Engineer: The target is a TfoX/Sxy family protein from Chloroflexota: MRGDLVKLRNIGAKSAAKLADIGVTSSSQLAEMGAVEAYRRLRSQRDVNIAMLWALQGALLDLPWYDLPPDIKQALLDELAEQPSAPDAQF

The starting nanobody, numbered sequentially along its chain, is: DVQLQASGGGSVQAGGSLRLSCVASQNVLSRFPAGWYRQVPGSQRERVALILRRGTYYAGSVEGRFTISRDNAKNSIYLQMNNLKPEDSAVYYCRAFDGLSYWGQGTQVTVSS

The two are predicted to dock like this:
Amino acid sequence: MRGDLVKLRNIGAKSAAKLADIGVTSSSQLAEMGAVEAYRRLRSQRDVNIAMLWALQGALLDLPWYDLPPDIKQALLDELAEQPSAPDAQF
Amino acid sequence: DVQLQASGGGSVQAGGSLRLSCVASQNVLSRFPAGWYRQVPGSQRERVALILRRGTYYAGSVEGRFTISRDNAKNSIYLQMNNLKPEDSAVYYCRAFDGLSYWGQGTQVTVSS
């Protein structure tokens, strides 16, 4: 039980409720899951767009979502393009 | 509790180099974002560099001169500072994020003309 989600920058009650629906109820749980995986689980829900990915990563860096640097955004997009459940790169 | 300890500050002439180190008491720096900040008296702490699982960020004023890196085996991050300028003089702090935020004690960097 470490850290209230609503104390994170970019995270208000609506976003915290959405995160609770995917089993994330603390800032430590969000940090463990990471912004990309949390976004993957959230994006099937209504009112979730790419700005949520910026908001989640910014929350974990104490940055406003609108100030998330372009290099970090690109790294997030690159990670998002990878399949999350394909650990075997047997090739 | 996570404890961060920054070291490596000192005095150098303009054009010189310094390497800052930050070690954590727990395995936080290998798994979570971390960074370096700096502060001059009378100003807010300014973000200098960040390192994530993939990707780094640099403030425009230091890009090309400073390099952040991580050594997971030593649970440490570093800031290599090259071509230092007098305006880089500040107290430098490391910071880690595991859902909570942790600050190291500062290390003074002084760059003279």

Analyst: Every structure and binding effect discussed here is computed rather than measured.

Engineer: Explain what L50F does to the nanobody's binding.

Analyst: It is predicted to impair binding severely. Leu50, in CDR2, only grazes the target's Leu61, Leu63 and Ile72, while phenylalanine presses against Leu61 and Ile72. Closer contact doesn't help, perhaps because the rigid ring is too bulky here.

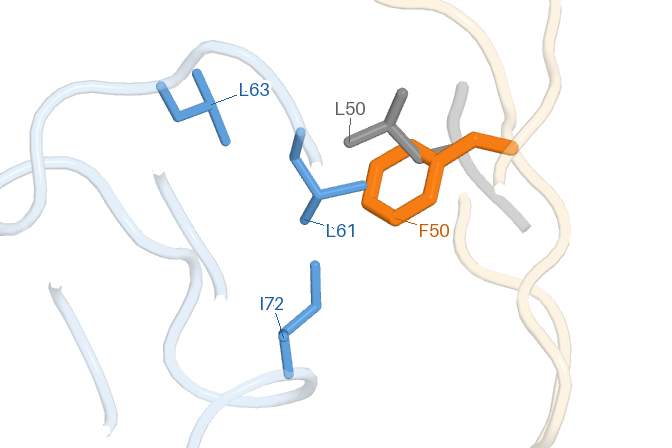
L50F near target Leu61, Leu63 and Ile72, with the old side chain gray, the new one orange and target residues blue. These views use one predicted model apiece and draw its polar contacts as dashes; the description keeps to bonds found in a majority of the models.

Engineer: So if I introduce G99E, does binding go down?

Analyst: Yes, predicted binding drops sharply. Gly99, in CDR3, makes a backbone hydrogen bond to target Ser27, and with glutamate the binder cannot be placed reliably. The loop may need glycine's small size or flexibility.

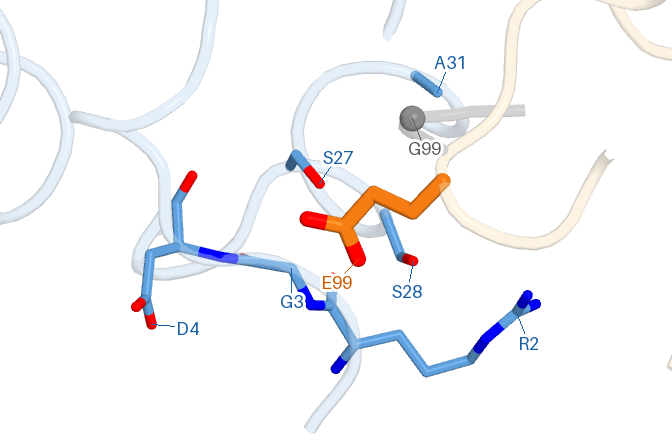
G99E laid onto the earlier design's pose, near target Asp4, Ser27, Ser28 and Ala31.

Engineer: Claim: the R95Q variant is a better binder than the reference, our best design so far. Agree or disagree?

Analyst: Disagree; it is expected to bind far worse. Arg95, in CDR3, lies against target Asp62 and forms a salt bridge with it. Neutral glutamine keeps no steady contact, which suggests the charge pair matters.

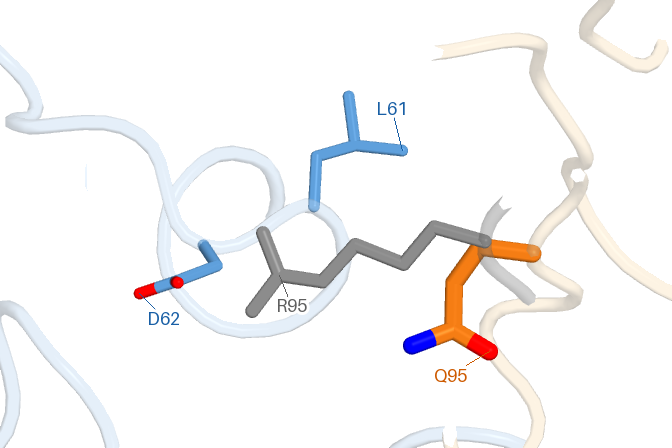
R95Q beside target Leu61 and Asp62.

Engineer: How does the R95H variant compare with the reference in affinity?

Analyst: It falls far short in the predictions. Arginine's bridge to target Asp62 gives way to an uncertain binding pose. Histidine is shorter and mostly uncharged at neutral pH, so it is probably a poor stand-in.

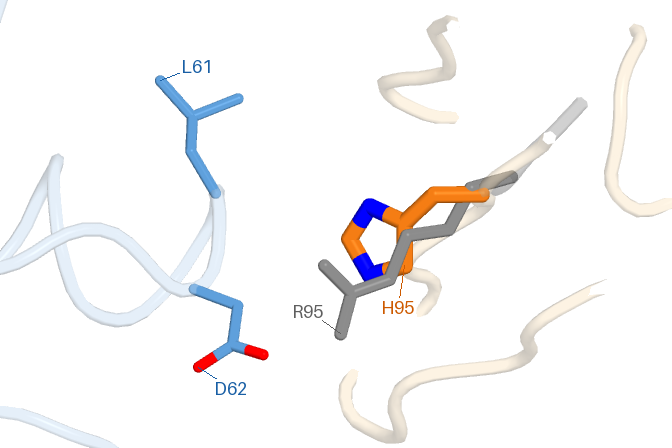
R95H beside target Leu61 and Asp62.

Engineer: Is binding gained or reduced with F32Y?

Analyst: Reduced, as modelled. Phe32, in CDR1, rests against the target's Ala31 and Glu32, while tyrosine keeps only Ala31. The added hydroxyl may be unwelcome against this helix.

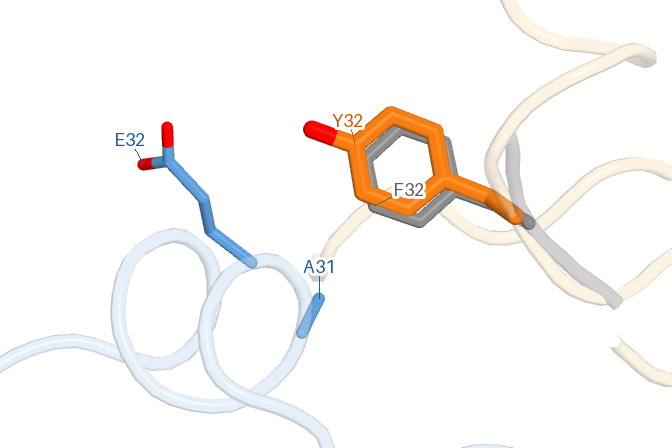
F32Y beside target Ala31 and Glu32.

Engineer: Is binding lost with R95S?

Analyst: Yes, computed binding declines steeply. In place of the bridge to target Asp62, serine leaves no dependable pose. Like glutamine and histidine, it lacks the long, positively charged side chain this spot seems to require.

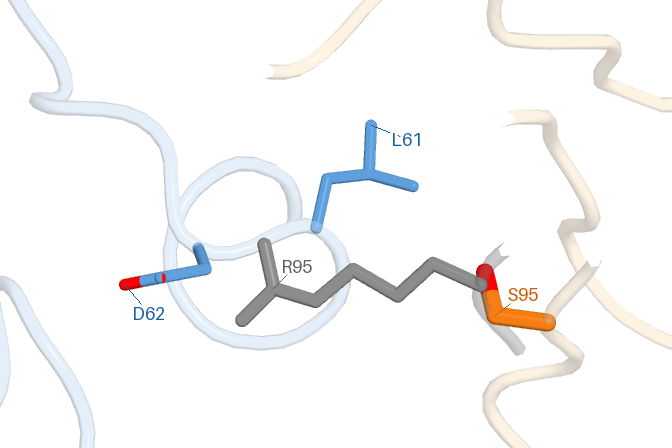
R95S beside target Leu61 and Asp62.

Engineer: Explain what F97N does to binding.

Analyst: It greatly weakens predicted binding. Phe97, in CDR3, covers the target's Leu60 and Leu61, and with asparagine the model settles on no clear arrangement. A small polar amide is probably unable to bury those leucines.

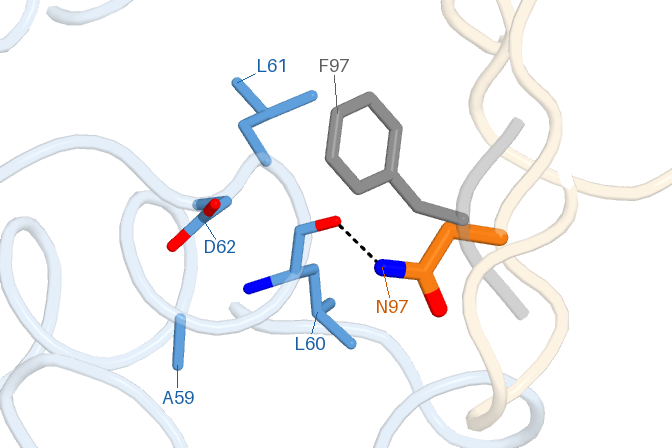
F97N near target Ala59, Leu60, Leu61 and Asp62.

Engineer: If I introduce R54L, does binding go down?

Analyst: Yes, it is expected to drop a long way. Arg54, in CDR2, lies along the target's Ala75 and Glu79 and pairs with Glu82. Leucine keeps the packing but loses the salt bridge, and binder Phe97 slips off target Leu60. This acidic stretch appears to favor a positive charge.

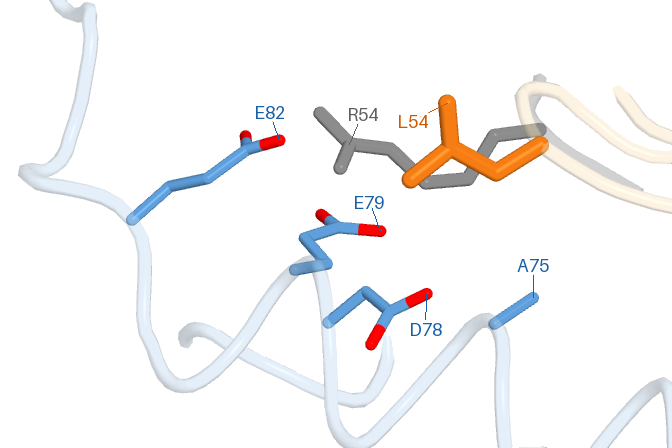
R54L near target Ala75, Asp78, Glu79 and Glu82.

Engineer: Claim: the D98R variant is a better binder than the reference. Agree or disagree?

Analyst: Agree, it is predicted to bind better and becomes the reference. Position 98, in CDR3, trades a salt bridge with target Arg2 for one with target Glu32. Binder Arg54 also gains a bridge to target Glu79, while binder Gly99 loses its hydrogen bond to target Ser27. The charge reversal plausibly suits a largely acidic surface.

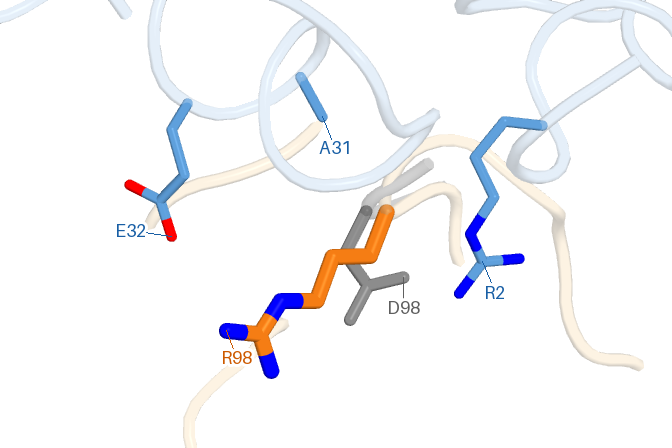
D98R near target Arg2, Ala31 and Glu32.

Engineer: How does the P33A variant compare with the new reference in affinity?

Analyst: It matches it closely in the predictions, so proline stays. Pro33, in CDR1, sits against target Leu61, which alanine merely brushes. The fuller contact seems dispensable.

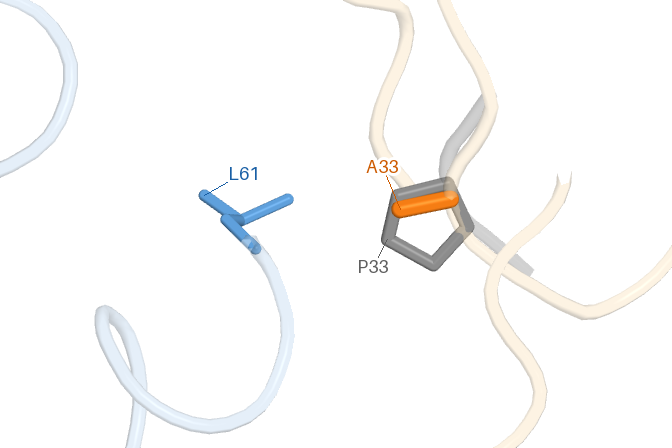
P33A beside target Leu61.

Engineer: Is binding gained or reduced with F32R?

Analyst: Greatly reduced, by prediction. Arginine replaces the ring's packing against target Ala31 and Glu32 with a salt bridge to that glutamate. Meanwhile, binder Arg31 loses its bridge to the same glutamate, and binder Arg54 its bridge to target Glu79. Together with tyrosine, this suggests the position prefers a nonpolar side chain.

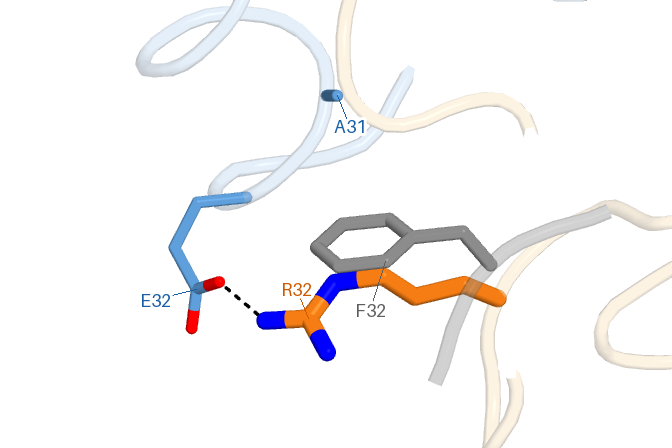
F32R beside target Ala31 and Glu32.

Engineer: Is binding lost with Y57R?

Analyst: Yes, modelled binding declines heavily. In the reference, Tyr57 of CDR2 leans on the target's Asp71 and Ile72. Arginine leaves the pose unresolved despite the nearby acid, perhaps because a long charged chain fits badly beside the isoleucine.

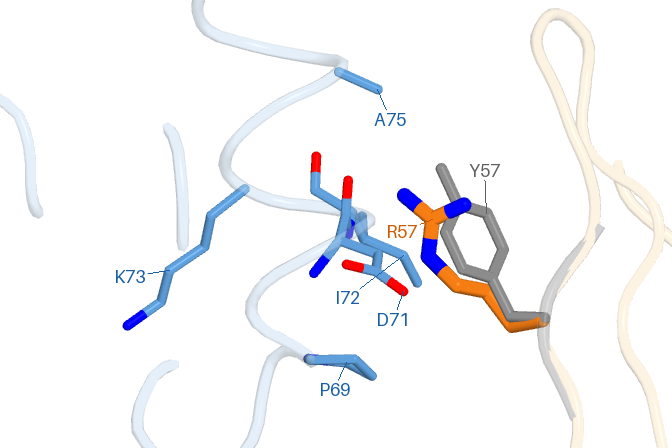
Y57R laid onto the earlier design's pose, near target Pro69, Asp71, Ile72 and Lys73.

Engineer: Explain what L52R does to binding.

Analyst: It is computed to impair binding badly. Leu52, in CDR2, nestles against target Leu61, whereas arginine only skims target Asp71. The binder shifts, and its Tyr57 loses target Ile72. The hydrophobic patch probably cannot accommodate a charge here.

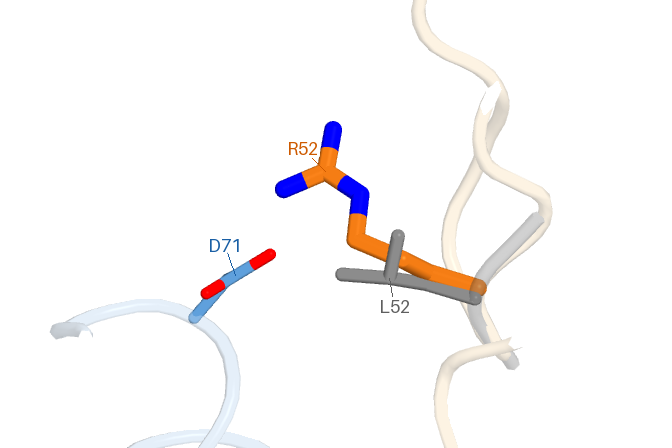
L52R near target Asp71, with the old binder laid onto the new pose.

Engineer: So if I introduce R98K, does binding go down?

Analyst: No, predicted binding holds about steady, and arginine stays. Lysine gives up the bridge to target Glu32 and only lightly touches the target's Ser28 and Ala31. The earlier gain may therefore owe more to positive charge, or to removing aspartate, than to that particular bridge.

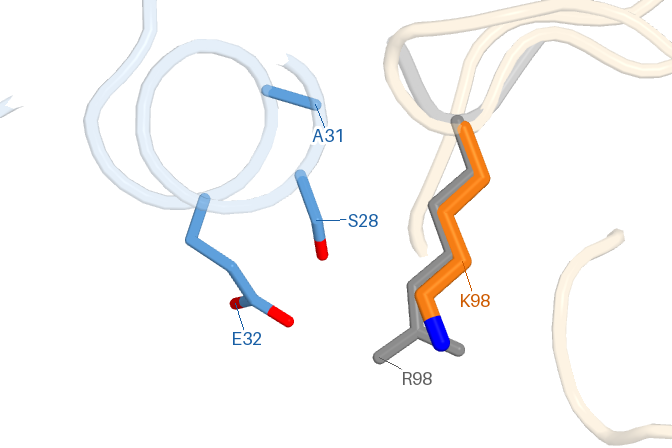
R98K near target Ser28, Ala31 and Glu32.

Engineer: Claim: the Y57S variant is a better binder than the reference. Agree or disagree?

Analyst: Agree, it is expected to bind better and takes over as the reference. Tyrosine contacts the target's Asp71 and Ile72, while serine contacts Pro69 and Ile72. Binder Arg54 loses its bridge to target Glu79. The contacts don't clearly explain the gain, but a small residue may fit more easily than tyrosine or arginine.

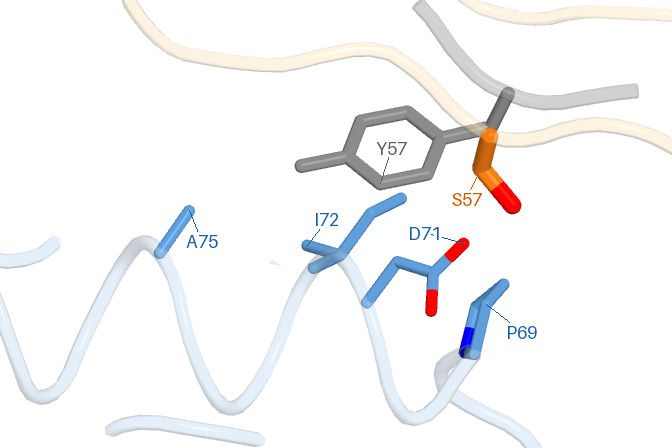
Y57S near target Pro69, Asp71, Ile72 and Ala75.

Engineer: How does the G99Y variant compare with that reference in affinity?

Analyst: Its predicted affinity falls short. Glycine lightly touches the target's Leu8, Ser27, Ala31, Ala59 and Leu60, while tyrosine settles against Ser28. Binder Leu50 gains contact with target Leu61, binder Leu100 with target Lys7, and binder Arg53 hydrogen-bonds to the backbone of target Glu32. Binder Arg31, however, loses its bridge to that glutamate. As with G99E, there may be too little room for a large side chain.

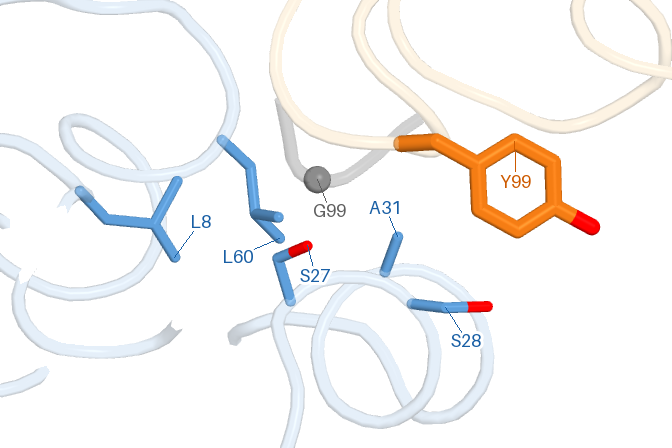
G99Y near target Leu8, Ser27, Ser28, Ala31 and Leu60.

Engineer: Is binding gained or reduced with G55A?

Analyst: Gained, as modelled, so this becomes the reference. Gly55, in CDR2, has no lasting contact with the target, while alanine meets target Ile72. The methyl group probably extends the hydrophobic contact without crowding it.

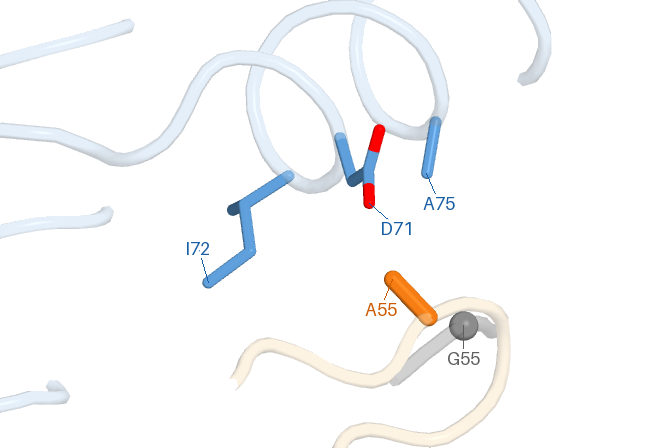
G55A near target Asp71, Ile72 and Ala75.

Engineer: Is binding lost with F32L?

Analyst: No, it is predicted to be roughly preserved, and phenylalanine stays. Leucine keeps target Ala31 but not Glu32, and the binder's framework Glu63 comes close to the like-charged target Asp71. Tyrosine lost the same Glu32 contact and fared worse than its reference, so nonpolar character seems to matter more than that contact or the ring.

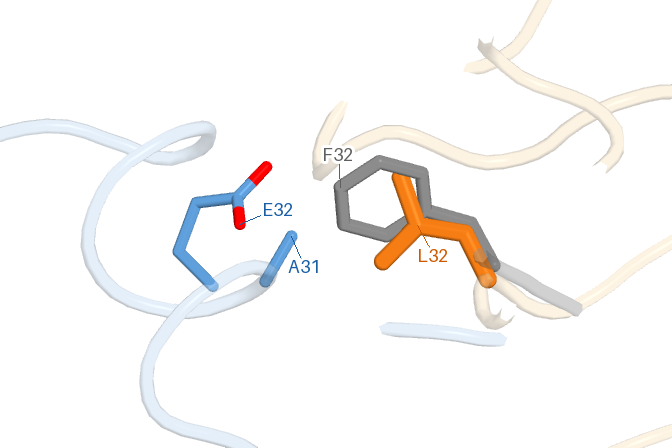
F32L beside target Ala31 and Glu32.

Engineer: Which design comes out best overall?

Analyst: The one carrying D98R+Y57S+G55A, which has a confidently modelled interface and is predicted to bind far better than the start: DVQLQASGGGSVQAGGSLRLSCVASQNVLSRFPAGWYRQVPGSQRERVALILRRATSYAGSVEGRFTISRDNAKNSIYLQMNNLKPEDSAVYYCRAFRGLSYWGQGTQVTVSS

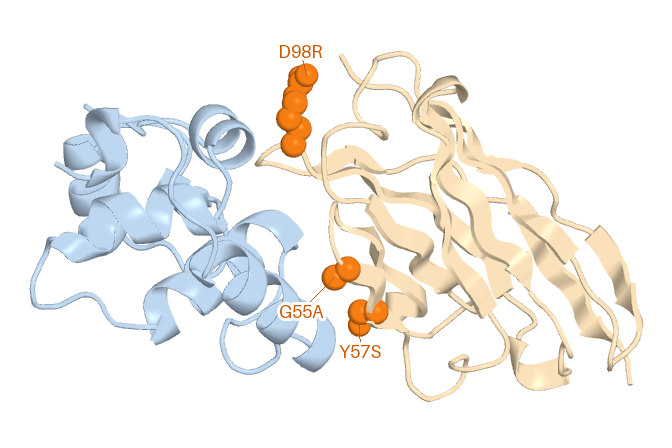
The whole final complex, with the target pale blue, the binder pale orange and the side chains that differ from the start as orange spheres.

Engineer: What does this target want from a binder?

Analyst: The predictions favor nonpolar contacts flanked by positive charges. Binder Phe97 covers the target's Leu60 and Leu61, binder Leu52 meets Leu61 and Ile72, and binder position 32 suits phenylalanine or leucine against target Ala31. Binder Arg95 pairs with target Asp62, and binder Arg54 with target Glu79 and Glu82.

Elsewhere on the binder, they favor small residues, Ala55 and Ser57, beside target Ile72. Position 98 takes arginine or lysine, though it makes no firm contact in the final model, and position 33 takes proline or alanine.

They argue against removing the charge at 54 or 95, putting polar or charged groups at 32, 52 or 97, placing arginine at 57, and adding bulk at 50 or 99. A new salt bridge or extra contacts need not improve predicted binding if the side chain suits its surroundings poorly.